The target is a MAE-28990/MAE-18760-like HEPN domain-containing protein from Pseudomonadota, possibly one domain of the full protein. Its site is formed mainly by two helices and the loops beside them, with nonpolar side chains bordered by charged ones.

Target sequence: MNVLIQGFQERLAEVDAYLAFLSDMELRAQHGPPRLDGVEHPISAQQQRILYSSVYLQLYNLVESTMTRCIEAVTEAAKEGNRWKPSDLSESLRREWVRTIARTHEDLNADNRLHNAFLLCDHLVASLPVAEFNIEKGGGGNWDDQAIEAISKRLGFELVVSQSVYSDIKRRFQDDLGPLSLVKQLRNRLAHGSISFAQCAEDVTVARLLELKEKTVAYLHEVVACFNAYIEGFEYLHPDRRPA

The starting design is a 68-residue minibinder with two helices: SDDDSWMSPELEARLRAARARAGGRGTRSDVSPPLMDRLYRRVLRFIDELAEEDAAWRSGRGRRRDDR

Predicted complex (target, then binder):
Amino acid sequence: MNVLIQGFQERLAEVDAYLAFLSDMELRAQHGPPRLDGVEHPISAQQQRILYSSVYLQLYNLVESTMTRCIEAVTEAAKEGNRWKPSDLSESLRREWVRTIARTHEDLNADNRLHNAFLLCDHLVASLPVAEFNIEKGGGGNWDDQAIEAISKRLGFELVVSQSVYSDIKRRFQDDLGPLSLVKQLRNRLAHGSISFAQCAEDVTVARLLELKEKTVAYLHEVVACFNAYIEGFEYLHPDRRPA
Amino acid sequence: SDDDSWMSPELEARLRAARARAGGRGTRSDVSPPLMDRLYRRVLRFIDELAEEDAAWRSGRGRRRDDR
């Protein structure tokens, strides 16, 4: 099992453990207010709602950590112990590397752009390897299904996702939002305080949270598989430089 | 096309040959002025293109709220 899939499964196991706890609590709540063993007062309805709404934060954490690891795996492959020069990269990755070196994400004046052009030329003349490399997503790391599709296109590949998984992600789940857009929005609202944890989980069931988790996880699993195939196929390299 | 890539196989081969003539350690002085000018123009064009793309990204993303 490769490191990328293993890292995803480790984070998924944390989410599953939390949802298993919520499932047990909800089952016990059918027979009266749930209690911790040895504690004289029950777990209140407000406490239960707070615990339920925390699932949205954990699902977003799973999305973001998965995407961060995928992107890092690509840049680490491209840097691989100074093995590759910029000319060895695919056209898509060369663009991303130039963004890093020339700092094109910043609002640079003409003098700074000329300076960065000279530095890049010096790098190429000296035949230096790819050593500094980051892929800037932008937007403060607000991941949803559109952002994931956009990053795959920037890297030069299309996501290959099964039709049922794709349909579940694009279909409205709640509040006119698909699963990943919903998770992103609720996490943002909870973090900025525009909704309280208790308000966020009014009328929410564990079954509904499990459905959201299943759709999110099924998509991420296939996304990870796409990134793994990209890396194993050396698609970050120019076709003429790919190992057999 | 050749104009779309600042690291075409032909340009890379010319840089490799220039380094070999200079004893293998590249500095700007090891590359002929015409070759250096060609490289600089391609690099600058590429940087300008990316900076324009990134500026469009900033104006579209930096002014939007995502809570609706």

All structures and binding outcomes here are computed predictions, not measurements. Each mutant is built on, and compared with, the best design so far, called the reference.

L39->V shortens a leucine in the binder's second helix that rests against target C121. With this replacement, the binder likely ranks far below the reference. The model cannot place the mutant reliably. Valine has less reach and suits a helix less well, and either could contribute.

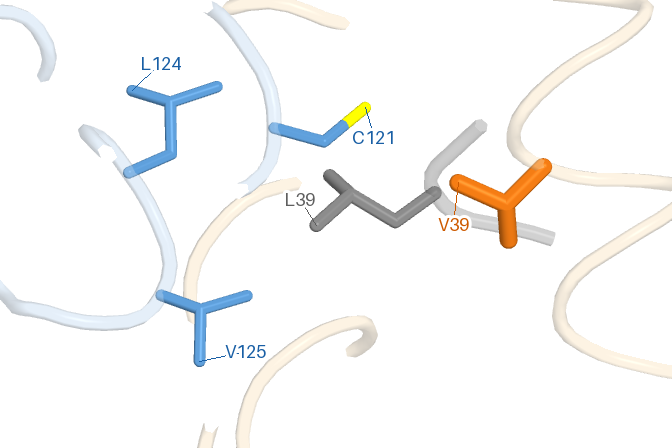
L39->V near target C121, L124 and V125, with the old side chain gray, the new one orange and target residues blue. In every panel, a dashed line is a polar contact in that particular model; a bond that most other predictions lack is treated as absent in the text.

M36->E puts an acid in the second helix, where methionine lies against target V125. The binder is now predicted to bind much less readily. No dependable bound arrangement emerges, perhaps because a charge is costly to bury against valine.

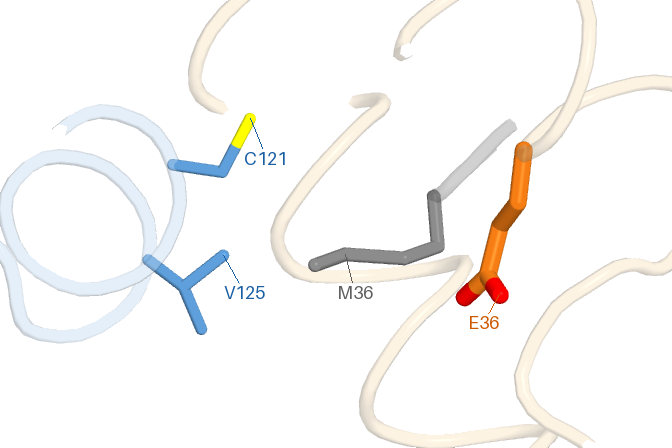
M36->E beside target C121 and V125.

M7->W enlarges a residue in the binder's opening loop that contacts target S87. Predicted binding is about steady, and M7 stays. Tryptophan meets target S87 and R94, while binder W6 gains target P86 and R94, but the added contact brings no evident benefit.

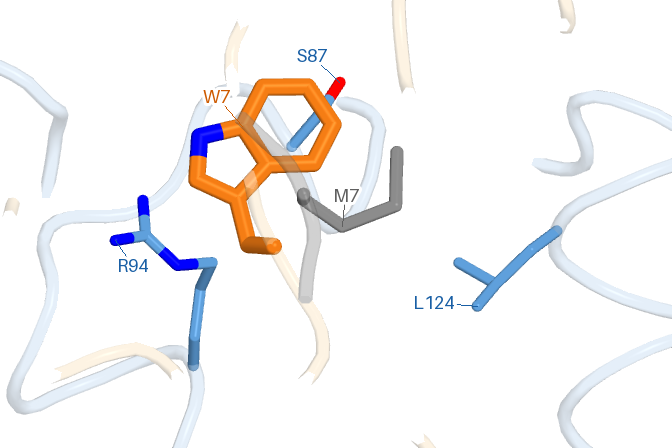
M7->W with target S87, R94 and L124.

G26->A adds a methyl group in the loop between the binder's helices, where glycine grazes target V125 and A126. The mutant likely ranks above the reference, and it takes over that role. Its contacts are just as faint, so they do not explain the gain. Alanine may help by limiting the loop's flexibility.

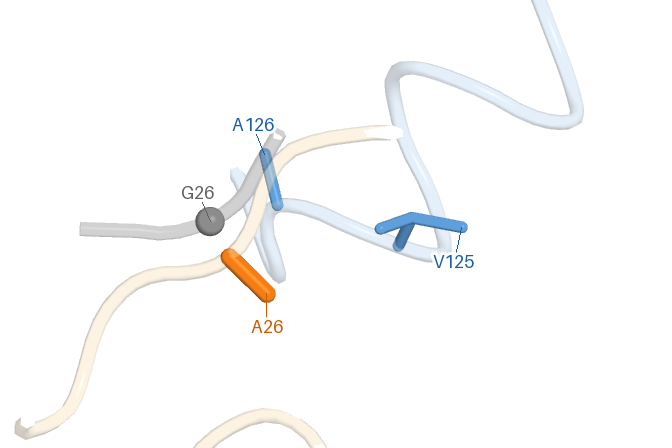
G26->A next to target V125 and A126.

V43->T exchanges a methyl for a hydroxyl in the second helix, where valine sits against target A117, L120 and C121. The binder is expected to bind more readily, and T43 joins A26 in the reference. Threonine keeps target L120 and C121, although in this model its contact with A117 drops out, as does that of binder M36 with target C121. Its similar shape probably preserves the fit, but the contacts offer no clear reason for an improvement.

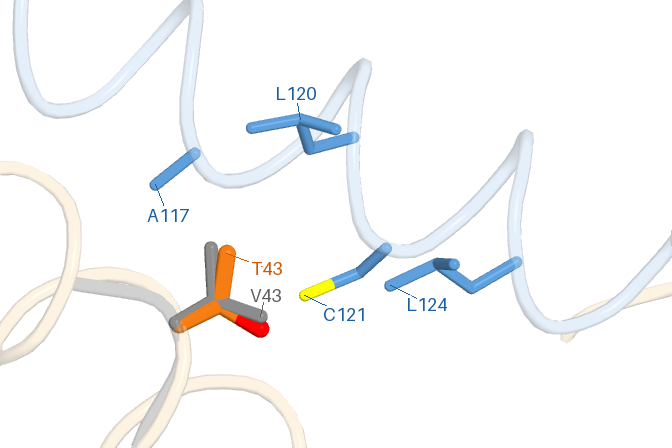
V43->T among target A117, L120, C121 and L124.

R25->L removes a charge from the binder's connecting loop, at a residue that only brushes target A126. Computed binding is far lower. The mutant has no trustworthy placement on the target. So faint an original contact hardly explains this, and arginine may instead support the loop's shape or its exposure to water.

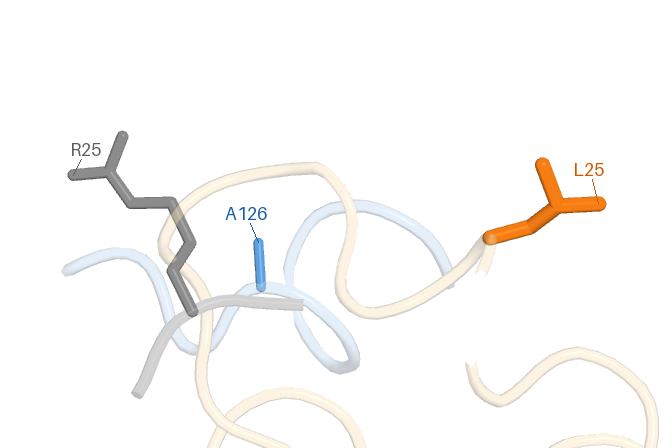
R25->L near target A126, with the mutant laid onto the reference's pose.

I47->Y places an aromatic ring in the second helix, where isoleucine fits against target A102, A117 and L120. With tyrosine, the binder likely ranks far below the reference. The new side chain keeps target A102 but trades A117 and L120 for T104 and R113. It appears too long for the nonpolar recess and reaches toward the polar rim.

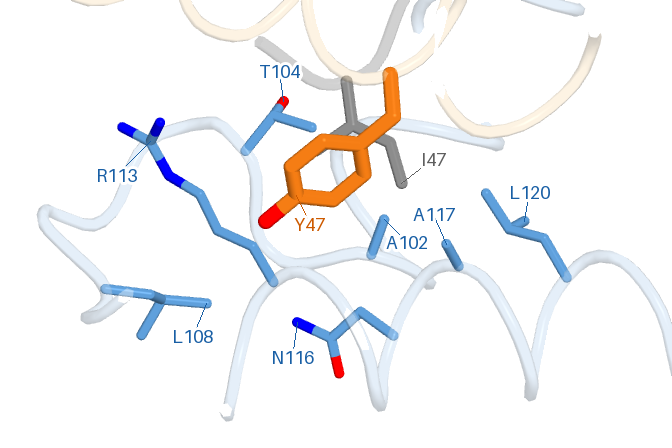
I47->Y with surrounding target residues, including A102, T104, R113, A117 and L120.

D54->W replaces a second-helix aspartate that forms a salt bridge with target R99 and hydrogen bonds with target T104 and the H105 backbone. The binder is predicted to bind far less readily. Its position on the target becomes uncertain. A bulky, neutral ring presumably cannot stand in for a small carboxylate with three polar partners.

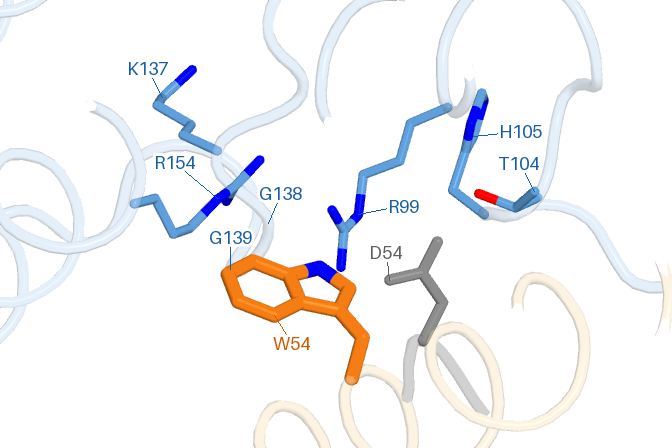
D54->W laid onto the reference's pose, with target residues including R99, T104 and H105.

E12->I/D30->S removes two binder acids. In the reference, E12 of the first helix pairs with target R94, while D30 in the connecting loop has no lasting target contact. For this pair, modelled binding is much lower. I12 touches target S87, S30 makes no stable contact, and binder M7 settles against target S87, R94 and L124. The lost salt bridge is a plausible cause, but an effect of S30 on the loop cannot be excluded.

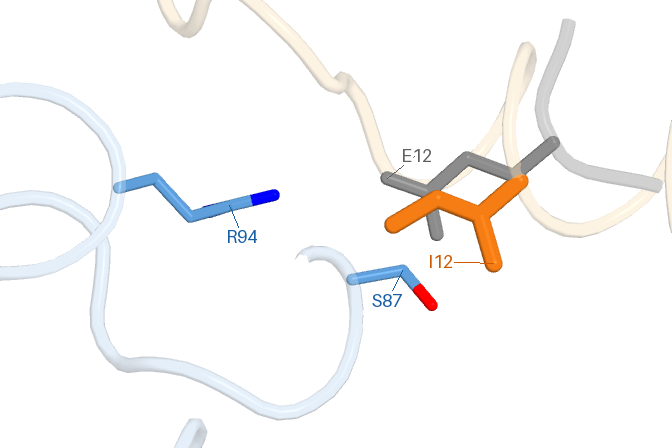
E12->I beside target S87 and R94.

L50->F/R64->K alters a second-helix leucine nestled among target R95, V98, R99 and T104, along with a tail arginine that skims target G139. This mutant likely ranks far below the reference. The model finds no convincing way to dock it. Crowding by the rigid phenyl ring could be responsible, though neither replacement is tested alone.

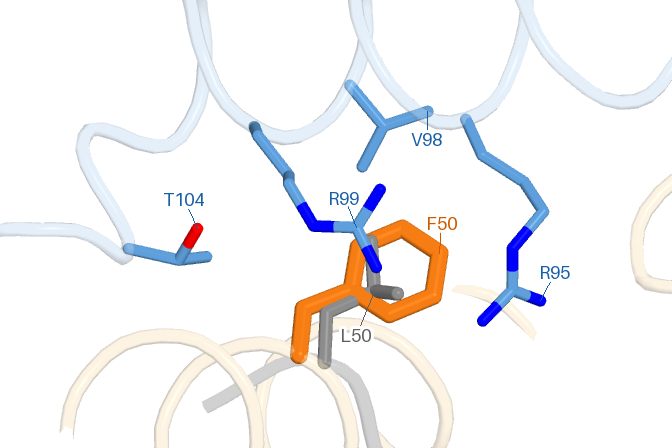
L50->F among target R95, V98, R99 and T104.

D67->R reverses a charge in the binder's tail, where aspartate lightly touches target Q185 and N188. The binder is expected to bind much as before, and the reference keeps D67. Arginine finds no consistent partner, suggesting that this position contributes little.

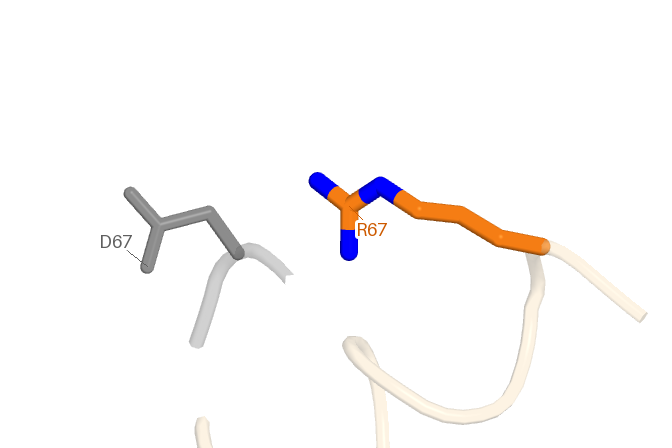
D67->R with the reference binder laid onto the new pose and no target residue near enough to draw.

R25->V puts a small, branched side chain at the loop position where arginine brushes target A126. Predicted binding is far lower. Valine makes no persistent target contact. Both nonpolar replacements here fare poorly, which fits an indirect role for arginine, although the contacts do not reveal one.

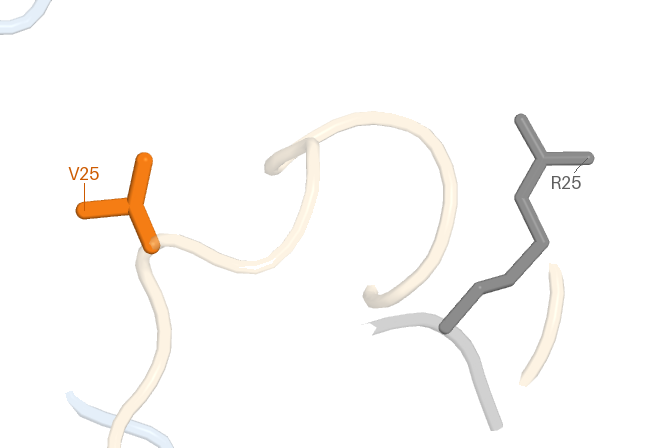
R25->V with the reference binder overlaid on the new pose and no target residue within drawing range.

M7->L/F46->L changes a loop methionine that now only grazes target R94 and L124, and a second-helix phenylalanine lying against target R95 and V98. With both leucines, the binder likely ranks above the reference, and both are carried forward. L7 rests against target S87 and L124, while L46 keeps only V98. Binder W6 gains contact with target R94, and binder E49 forms a salt bridge with target R95. A better-seated loop or freer access to R95 could explain the gain, but neither replacement can be credited alone.

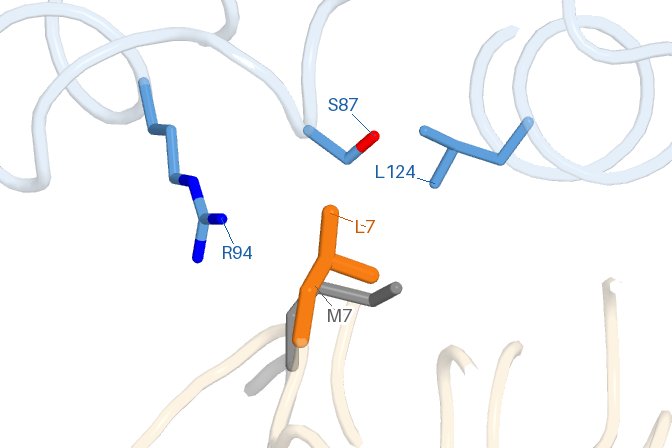
M7->L with target S87, R94 and L124.

T27->S/D67->R trims a loop threonine in marginal contact with target V125 and replaces the tail aspartate, which in this reference lies against target N188. The binder is predicted to bind about as readily as before, so neither replacement is kept. S27 retains the faint contact and R67 has no regular partner, consistent with both positions being peripheral.

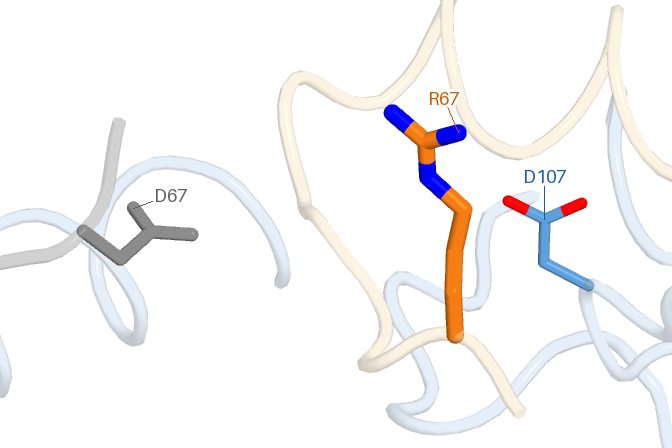
D67->R near target D107, with the reference binder laid onto the new pose.

L39->W enlarges the second-helix leucine that now contacts both target C121 and L124. For this mutant, computed binding is much lower. No reliable complex is obtained. Since valine also fares badly, the position seems to need leucine's size and shape as well as its nonpolar character.

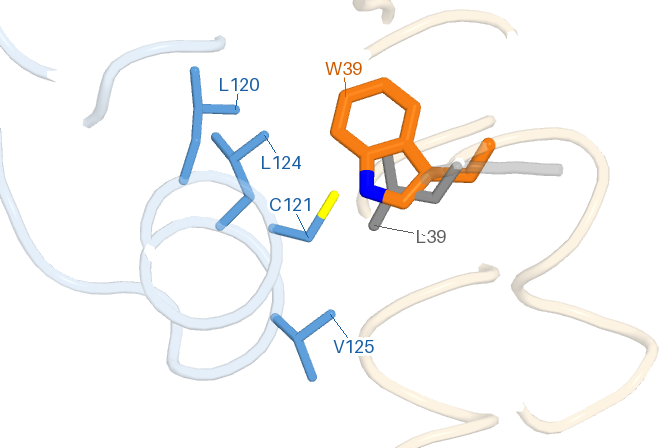
L39->W among target L120, C121, L124 and V125.

The best design overall carries M7->L/G26->A/V43->T/F46->L. It is predicted to bind far better than the start, and its interface is modelled with confidence.

Final sequence: SDDDSWLSPELEARLRAARARAGGRATRSDVSPPLMDRLYRRTLRLIDELAEEDAAWRSGRGRRRDDR

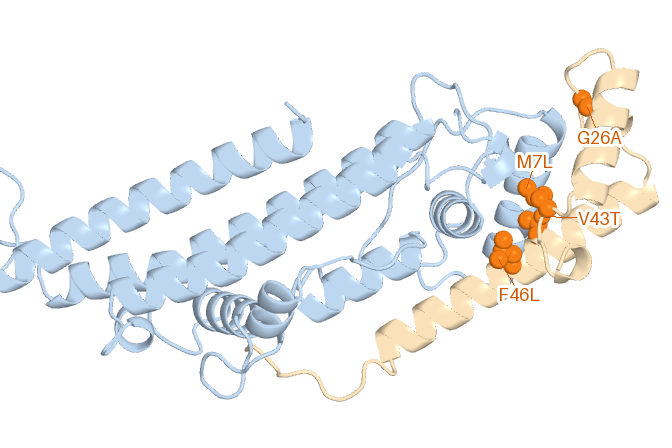
The whole final complex, with the target pale blue, the binder pale orange and the side chains from M7->L/G26->A/V43->T/F46->L as orange spheres.

The predictions favor a binder helix that lays closely fitted, mostly nonpolar side chains along target V98, A102, A117, L120, C121, L124 and V125. On the binder, that means methionine at 36, leucine at 39, a small threonine at 43, isoleucine at 47 and probably leucine at 50. Binder W6, Y40 and L44 extend this surface but are untested. Around it, binder acids meet target arginines: E12 pairs with R94, D48 with R113, E49 and E53 with R95, and E53 and D54 with R99. Among these acids, the evidence is most direct for D54.

The predictions also favor binder R25 and A26 in the connecting loop, and L7 and L46 as a pair, while positions 27 and 67 appear tolerant. They disfavor an acid at 36, valine at 39, nonpolar replacements at 25, and large aromatics at 39, 47, 54 and possibly 50.